# A nanobody at the surface of a bacterial TIM barrel protein

The surface this nanobody covers is a patch of helices and adjoining loops on a bacterial xylose isomerase-like TIM barrel domain-containing protein. It offers basic residues on one side, acidic residues on the other, and some nonpolar surface between them. All structures here are computed, and each reported effect reflects how a model judges the interface, not a measurement.

Target sequence: MRSTRELCAYAKEKGDMPICCEVFDYDIDKKALIGPAHLAARYAKTIREEFDNFGLMVDLSHIPMIHETIEESILPVKEYIIHAHMGNTVIKSPECEAYGDNHPRFGFPNSENDVPELARYLRLLLTIGFLNEKTRPIVSFEVKPWKDEWPEAVIANAKRTLNLAWELV

Starting nanobody: EVQLVESGGGVVQPGGSLRLSCVASRITFRIEAMAWYRQTPGNQRDWLATILIDGEDFYADSVKGRFTVSRDNAKNTVYLQMNSLRPEDTALYYCRDKERDYWGQGTLVTVSS

The two are predicted to dock like this:
């Protein structure tokens, strides 16, 4: 809390820049201070009482890692979201090389996210007003190749997944 | 170990109401965050509502305005008041201690004419 306040004050002084804190897991890969959405919301609310340049980053790949559903993870923090990532994770197969915060392609074997999950995520981001034509926010892919996968194929898969997901929104 | 027991499920007609209860036992502490979920066969669990120890609550859009979560900290009990029930609300309803990741066994709600 204290260090975040110092960063927000410094960023405002140097150009009114936003400070973004990513919602992380507690027990799978990274040890974060704010994991579950209700804790992230409480943290962001407290900072926002003093600073208007603070927000949260949400990441579709991290939602399963914090043991929440998509709505459960996004709705409590909807007022604080300033950045979003799209990605995937493996949480049910610890022996997998891509287990945890390792960003396999959408639809990776035994992974959590594919077209339906991305569609639900995008629909929710639209519904809460994060995605809109006025602010034109940035939503980024975070995926990488594993084993013998070609980077171009992973990128093509991500683009295809996004196009299919938009058809369901 | 924490034990969570849901109750209050049953059969109700569309437009009806039910109140679910979730009682936590075998604890020496107050539970910070409790949540309600539901599940239909072959589908993932859907989150419905979260309530914090101080009474702050959060709702899924699909139930906001129809469902109300509440808690009685002295009784270690969380409630889900469900109004204006619809056939699509038919599901097995679970409560969860979000701090310790304990789940109840579930209580069945059936909404049919």
């Amino acid at each position: 809390m204290r260090s975040t306040r110092e960063l927000c004050a410094y960023a405002k002084e140097k150009g009114d820049m936003p400070i973004c804190c990513e919602v992380f897991d507690y027990d799978i890969d990274k040890k974060a201070l704010i994991g579950p959405a209700h804790l992230a919301a409480r943290y962001a609310k407290t900072i926002r009482e003093e600073f208007d340049n603070f927000g949260l980053m949400v990441d579709l790949s991290h939602i399963p890692m914090i043991h929440e559903t998509i709505e459960e993870s996004i709705l409590p923090v909807k007022e604080y979201i300033i950045h979003a990532h799209m990605g995937n994770t493996v949480i049910k197969s610890p022996e997998c090389e891509a287990y945890g915060d390792n960003h396999p392609r959408f639809g990776f074997p035994n992974s959590e996210n594919d077209v339906p999950e991305l569609a639900r995520y995008l629909r929710l981001l639209l519904t809460i007003g994060f995605l809109n034509e006025k602010t034109r926010p940035i939503v980024s892919f975070e995926v990488k190749p594993w084993k013998d996968e070609w980077p171009e194929a992973v990128i093509a898969n991500a683009k295809r997944t996004l196009n299919l997901a938009w058809e369901l929104v | 170990e924490v034990q969570l027991v849901e109750s209050g499920g049953g059969v109700v007609q569309p437009g009806g109401s039910l109140r679910l209860s979730c009682v936590a036992s075998r604890i020496t502490f107050r539970i910070e965050a409790m949540a309600w979920y539901r599940q239909t066969p072959g589908n993932q669990r859907d989150w419905l509502a979260t309530i914090l120890i101080d009474g702050e609550d959060f709702y899924a859009d699909s139930v906001k305005g129809r469902f109300t979560v509440s808690r009685d900290n002295a009784k270690n009990t969380v409630y889900l008041q469900m109004n204006s029930l619809r056939p699509e609300d038919t599901a097995l309803y679970y409560c969860r201690d979000k701090e310790r990741d304990y789940w109840g066994q579930g209580t069945l709600v059936t909404v049919s004419s």

Residues are numbered sequentially along each chain, not by an antibody scheme.

At the start, binder Ala33 in CDR1 and Leu52 in CDR2 rest against target His38. Also in CDR2, Asp54 pairs with target Arg42 and Phe58 lies on target Pro76. The binder's CDR3 reaches the acidic side, where Arg96 and Lys98 form salt bridges, while its framework residue Trp47 covers target Thr69, Glu71, Glu72 and Leu75.

Each trial makes one or two substitutions in the binder and is compared with the baseline, the best design up to that point.

## Around target His38

In trial 1, the A33Q/Y59F variant is predicted to leave the binder less able to bind the target. Binder Ala33 sits against target His38, whereas the longer, polar Gln33 only grazes it. In CDR2, binder position 59 brushes target Leu75 as either tyrosine or phenylalanine. A salt bridge appears between binder Asp61 and target Lys78, but evidently does not compensate. The looser fit at His38 is a plausible cause, although the two substitutions cannot be separated.

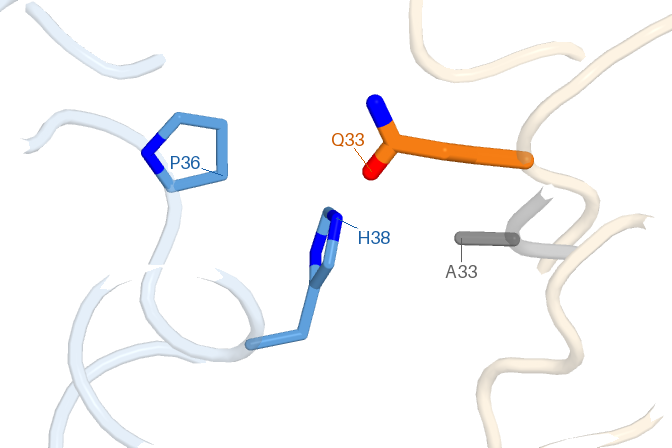
A33Q beside target Pro36 and His38, with the old side chain in gray, the new one in orange and target residues in blue. These views use one predicted model apiece and draw its polar contacts as dashes; some don't hold up in repeat predictions, and the text doesn't count them.

Trial 2 tests A33V, which seems to help binding in the model. Valine keeps alanine's contact with target His38 and offers the ring more nonpolar surface. Binder Trp47 also gains contact with target Pro76, and binder Phe58 with target Ala41, suggesting that the neighboring surface seats more snugly. A33V enters the baseline.

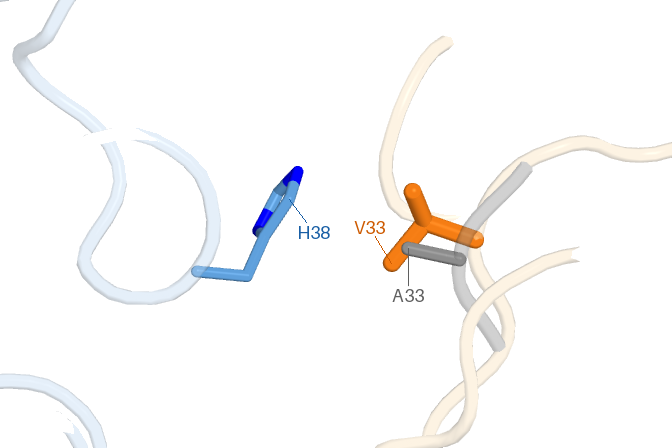
A33V beside target His38.

In the L52I variant of trial 3, predicted recognition of the target is about equal to the baseline's. Isoleucine stays against target His38, as leucine does, and also reaches target Arg42. The two side chains are alike in size and hydrophobicity, and the added contact brings no clear benefit. The baseline is unchanged.

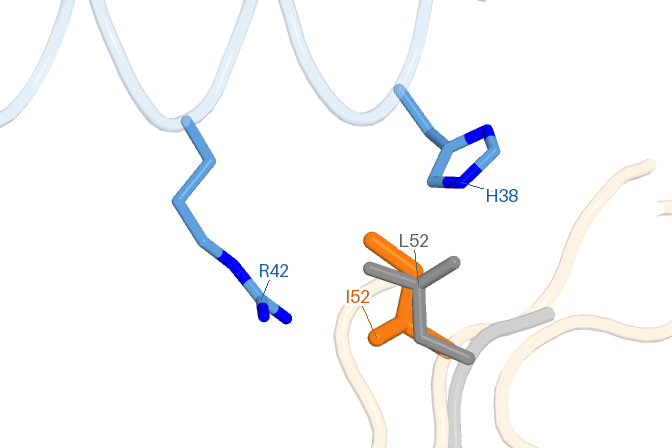
L52I with target His38 and Arg42.

Trial 4's L52I/G55F variant is expected to bind more tightly than the baseline. Binder Ile52 keeps the contact with target His38. Further along CDR2, Gly55 has no steady partner, but Phe55 lies across target Ala41, Arg42 and Lys45. Although arginine and lysine end in charges, their hydrocarbon stems can form a bed for an aromatic ring.

The backbone of binder Ile53 gains a hydrogen bond to target Arg42, and binder Lys98 meets target His38. In exchange, binder Trp47, Phe58 and Asp61 leave target Pro76, His38 and Leu75, respectively. Since L52I alone is neutral, the gain probably comes from Phe55. Both substitutions are carried forward.

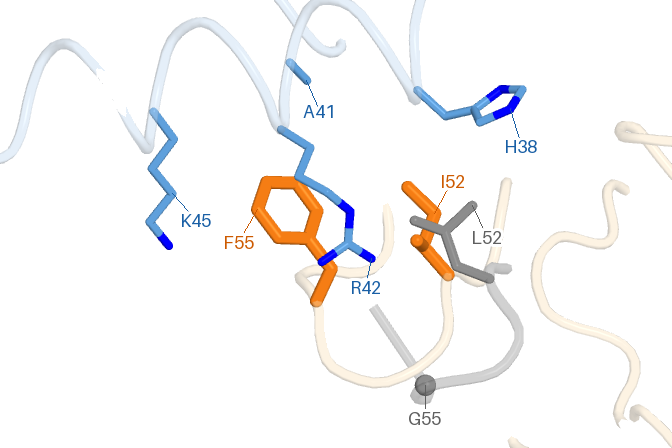
L52I/G55F with target His38, Ala41, Arg42 and Lys45.

According to the model, I52P in trial 5 likely has little effect on binding. Proline makes only glancing contact with target His38, where isoleucine sits firmly. Binder Lys98 also leaves that histidine, and the Ile53 backbone bond to target Arg42 disappears. Binder Phe58 returns to His38, which may offset these losses. Ile52 stays in the baseline.

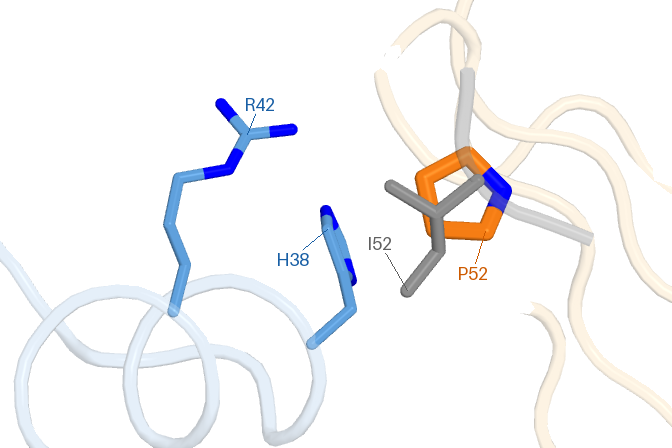
I52P with target His38 and Arg42.

## The rim of the interface

In trial 6, D54Q is predicted to leave the binder just as able to bind. Binder Asp54, which began in a salt bridge with target Arg42, only skims it in the current baseline, and glutamine does the same. With that pairing already gone, removing the charge appears to cost little. The substitution is not kept.

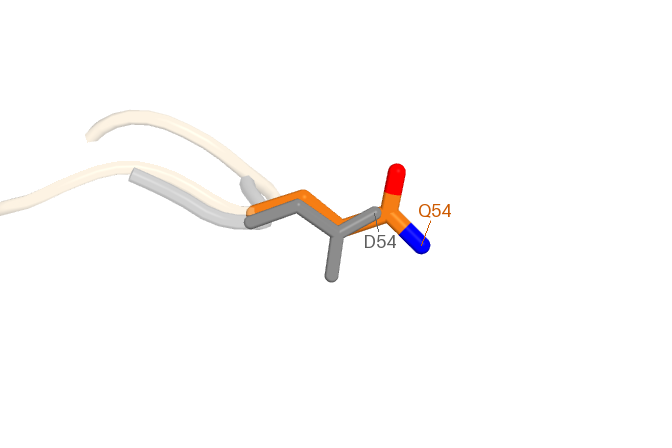
D54Q, with no target residue close enough to be drawn.

R30S, in trial 7, seems to help predicted binding. Neither arginine nor serine at this CDR1 position makes steady contact with the target, so the contacts do not explain the result. R30S joins the baseline.

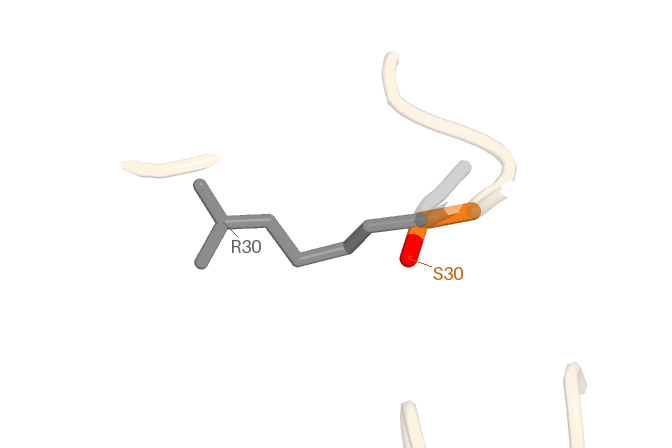
R30S, with no target residue near enough to appear.

## CDR2 along the helix from target His38 to Lys45

In trial 8's F55W variant, computed recognition of the target is far poorer than in the baseline. Tryptophan still lies on target Arg42 and Lys45 but loses phenylalanine's contact with target Ala41, which binder Phe58 also leaves. The larger ring system may be unable to settle as close to the helix. Phe55 is retained.

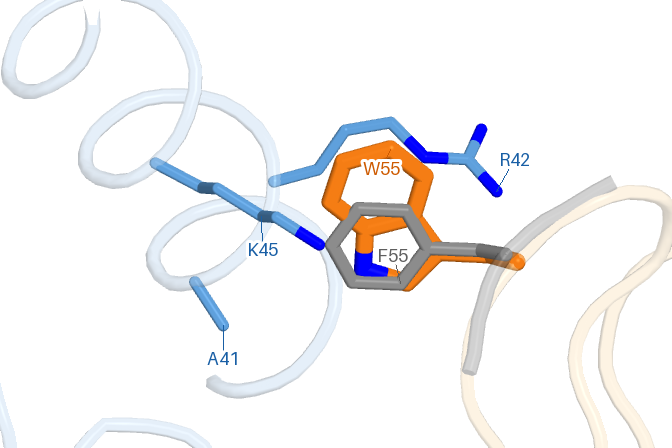
F55W with target Ala41, Arg42 and Lys45.

The I53L variant of trial 9 is expected to bind much less tightly than the baseline. Binder Ile53 hydrogen-bonds to target Arg42 through its backbone, while Leu53 hardly reaches that residue. The baseline's salt bridge between binder Glu56 and target Lys45 also goes. Isoleucine branches next to the backbone and may help shape the loop. The lost hydrogen bond is unlikely to be the whole explanation, since I52P loses it without penalty. Ile53 stays.

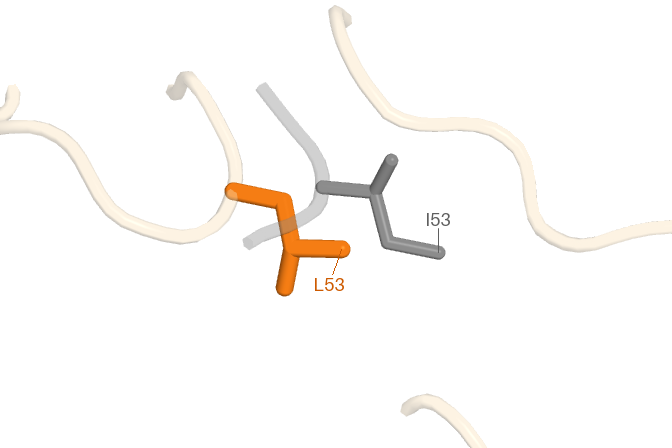
I53L, with no target residue within drawing range.

The model indicates that I53T/F58I, in trial 10, likely diminishes binding greatly. Binder Thr53 has no steady target contact in place of isoleucine's backbone bond. Binder position 58 goes from touching target Ala41 and Pro76 to touching Leu75 and Pro76, and the nanobody shifts. Its Glu56 trades target Lys45 for Lys78, its Trp47 leaves target Thr69, and its Arg96 loses a hydrogen bond to the backbone of target His67.

The disruption thus reaches CDR3, and new contacts do not make up for it. Either substitution could be responsible, and neither is kept.

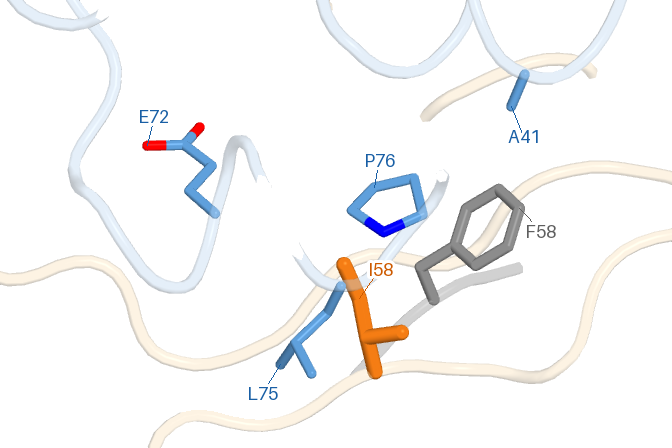
F58I with target Ala41, Glu72, Leu75 and Pro76.

In trial 11, I52Y is predicted to leave the binder far less able to bind. Tyrosine contacts target His38 as isoleucine does, but the pose changes. Binder Phe55 comes off target Arg42 and Lys45, binder Ile53 loses its backbone bond, and binder Phe58 picks up target Leu75. A bulky ring at position 52 probably pushes the loop out of place, so the baseline stands.

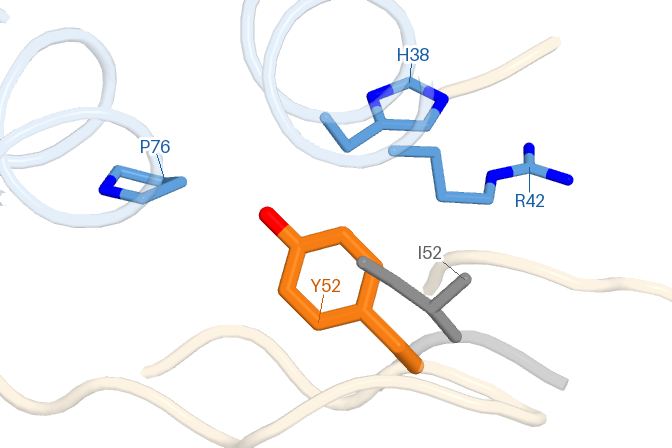
I52Y with target His38, Arg42 and Pro76.

## CDR1 and CDR2 at the target's basic face

Trial 12 combines V33D/F55Y, which seems to hurt binding severely in the model. Binder Asp33 keeps valine's contact with target His38, adds a hydrogen bond to it and forms a salt bridge with target Arg42. Binder Tyr55 stays on target Ala41 and Lys45 but leaves Arg42, and it hydrogen-bonds to target Tyr80 and the backbone of target Pro76.

In this shifted pose, binder Glu56 gives up target Lys45 and lies near the like-charged target Glu79, while the binder's Ile53 backbone bond is lost. New polar bonds may be poor compensation when they displace an existing fit. The pair is not carried forward.

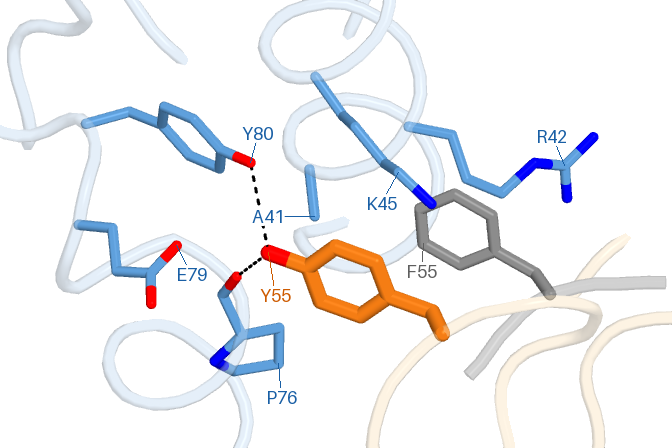
F55Y with target Ala41, Arg42, Lys45, Pro76, Glu79 and Tyr80.

With I52W in trial 13, modelled recognition falls far below the baseline's. Tryptophan keeps the contact with target His38 and extends to target Arg42, which regains its salt bridge with binder Asp54. However, Arg42 loses binder Phe55 and the Ile53 backbone bond, and binder Phe58 leaves target Ala41. As with tyrosine, a large side chain here appears to crowd out its neighbors. Ile52 is retained.

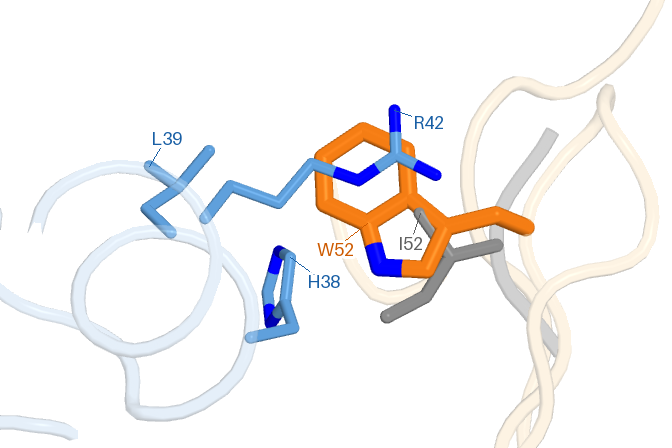
I52W with target His38, Leu39 and Arg42.

Trial 14's E56R variant is expected to bind far more weakly than the baseline. Binder Glu56 pairs with target Lys45, and arginine would replace that attraction with a positive charge beside an already basic helix. The model cannot place this variant with confidence, so repulsion is an inference from the baseline's structure. Glu56 stays.

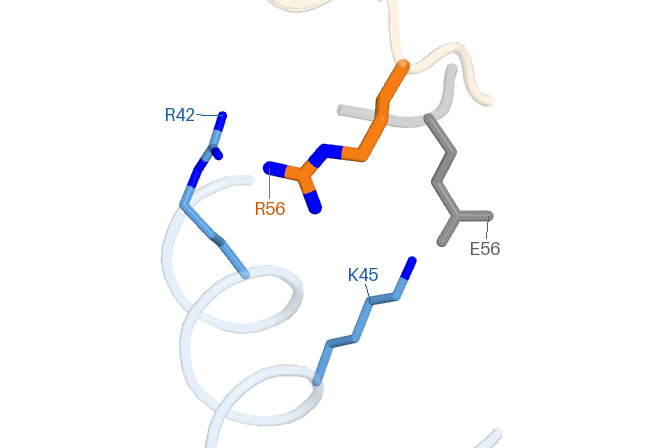
E56R laid onto the baseline's pose, with target Arg42 and Lys45.

From what the model says of trial 15, F55V likely reduces binding sharply. Phenylalanine spans target Ala41, Arg42 and Lys45, whereas valine only brushes Lys45. Binder Ile53 loses its backbone bond, and binder Phe58 leaves Ala41. Valine is hydrophobic but apparently too short to cover this surface, and it is not adopted.

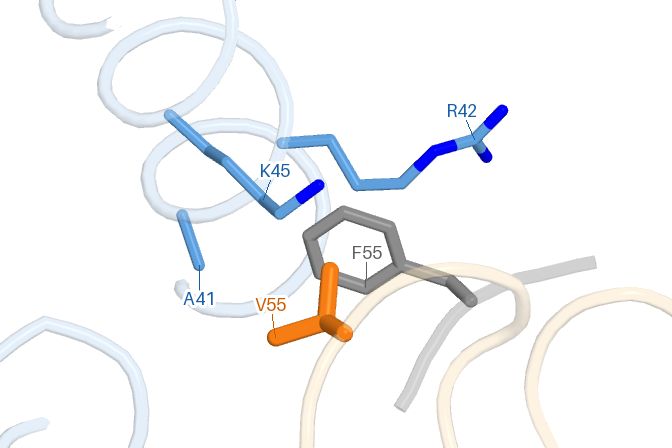
F55V with target Ala41, Arg42 and Lys45.

In trial 16, V33T is predicted to leave the binder less able to bind. Threonine has nearly valine's shape and still contacts target His38, but it replaces a methyl group with a hydroxyl. The pose shifts, and target Arg42 pairs with binder Glu32 while losing its bond to the binder's Ile53 backbone. Binder Glu56 and Phe58 also leave target Lys45 and Ala41, respectively. This suggests that a nonpolar surface matters at position 33 as well as shape, and Val33 remains.

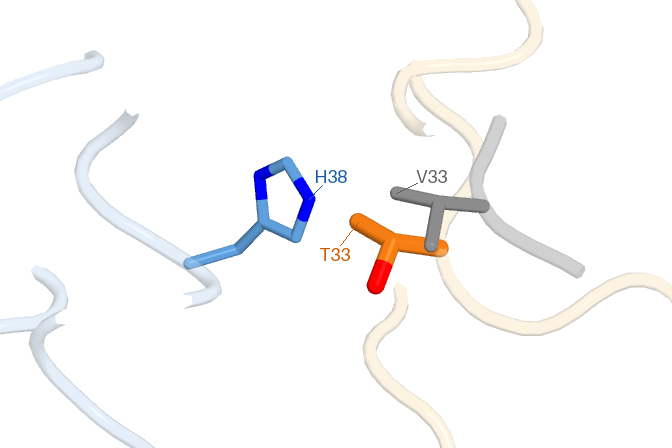
V33T beside target His38.

F55Y on its own, in trial 17, seems to hurt predicted binding badly. The ring again keeps target Ala41 and Lys45, leaves Arg42, and hydrogen-bonds to target Tyr80 and the Pro76 backbone. The nanobody moves, its Ile53 loses the backbone bond, and its Glu56 leaves target Lys45 to lie near target Glu79. The added hydroxyl probably draws the loop into a less favorable position. F55Y is therefore enough to produce a loss like that in trial 12, leaving the effect of V33D unresolved. The baseline keeps Phe55.

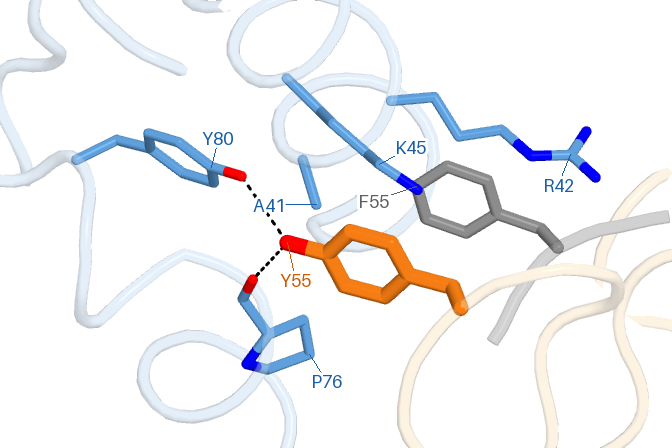
F55Y with target Ala41, Arg42, Lys45, Pro76 and Tyr80.

In trial 18's D54T/F55L variant, predicted recognition is much poorer than the baseline's. Binder Thr54 skims target Arg42 just as aspartate does. Binder Leu55 only grazes target Ala41, Arg42 and Lys45, where phenylalanine lies firmly. The binder also loses its Ile53 backbone bond, its Glu56 salt bridge and Phe58's contact with target Ala41. Losing the flat ring is the likelier cause, given the other variants at position 55, but D54T is not tested alone. Neither is kept.

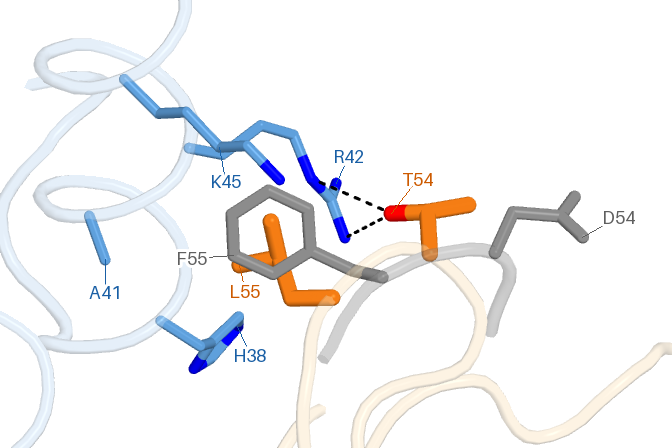
D54T/F55L with target His38, Ala41, Arg42 and Lys45.

## The whole interface

The best design is the baseline from trial 7, carrying R30S/A33V/L52I/G55F. It is predicted to bind far better than the starting nanobody, and the model is confident in its interface.

Final nanobody: EVQLVESGGGVVQPGGSLRLSCVASRITFSIEVMAWYRQTPGNQRDWLATIIIDFEDFYADSVKGRFTVSRDNAKNTVYLQMNSLRPEDTALYYCRDKERDYWGQGTLVTVSS

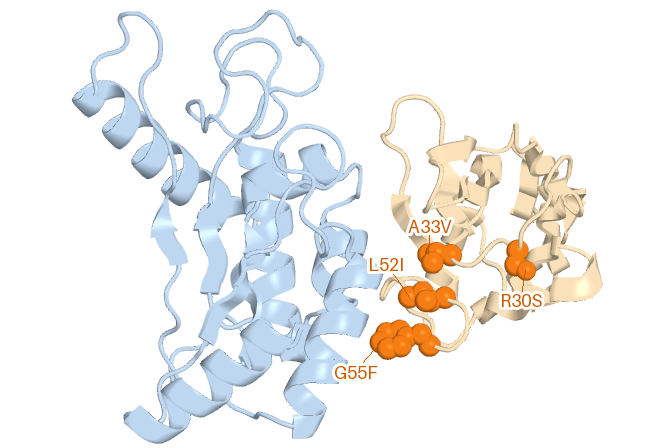
The final complex, with the target in pale blue, the binder in pale orange and the side chains that differ from the start as orange spheres.

The predictions favor compact, nonpolar side chains against target His38. Valine does best among those tried at binder position 33. Leucine, isoleucine and proline are each tolerated at position 52, but large aromatics are not.

Across target Ala41, Arg42 and Lys45, the model prefers phenylalanine at binder position 55 to smaller, larger or hydroxyl-bearing alternatives. It also favors keeping binder Ile53 beside target Arg42 and an acidic Glu56 opposite target Lys45. Binder Phe58 spans target Ala41 and Pro76, though it is never varied alone. At the rim, position 54 accepts glutamine, and serine is preferred to arginine at position 30 for reasons the contacts do not reveal.

On the acidic side, binder Tyr37 and Arg96 engage target Glu72, binder Lys98 pairs with target Glu68 and Glu72, and binder Trp47 covers the stretch from target Thr69 to Leu75. These positions support the modelled interface but are untested.

Overall, the predictions favor adding close nonpolar contact while preserving the pose. They disfavor bulk at binder position 52, a positive charge at 56, and polar groups at 33 or 55 that move the loops out of place.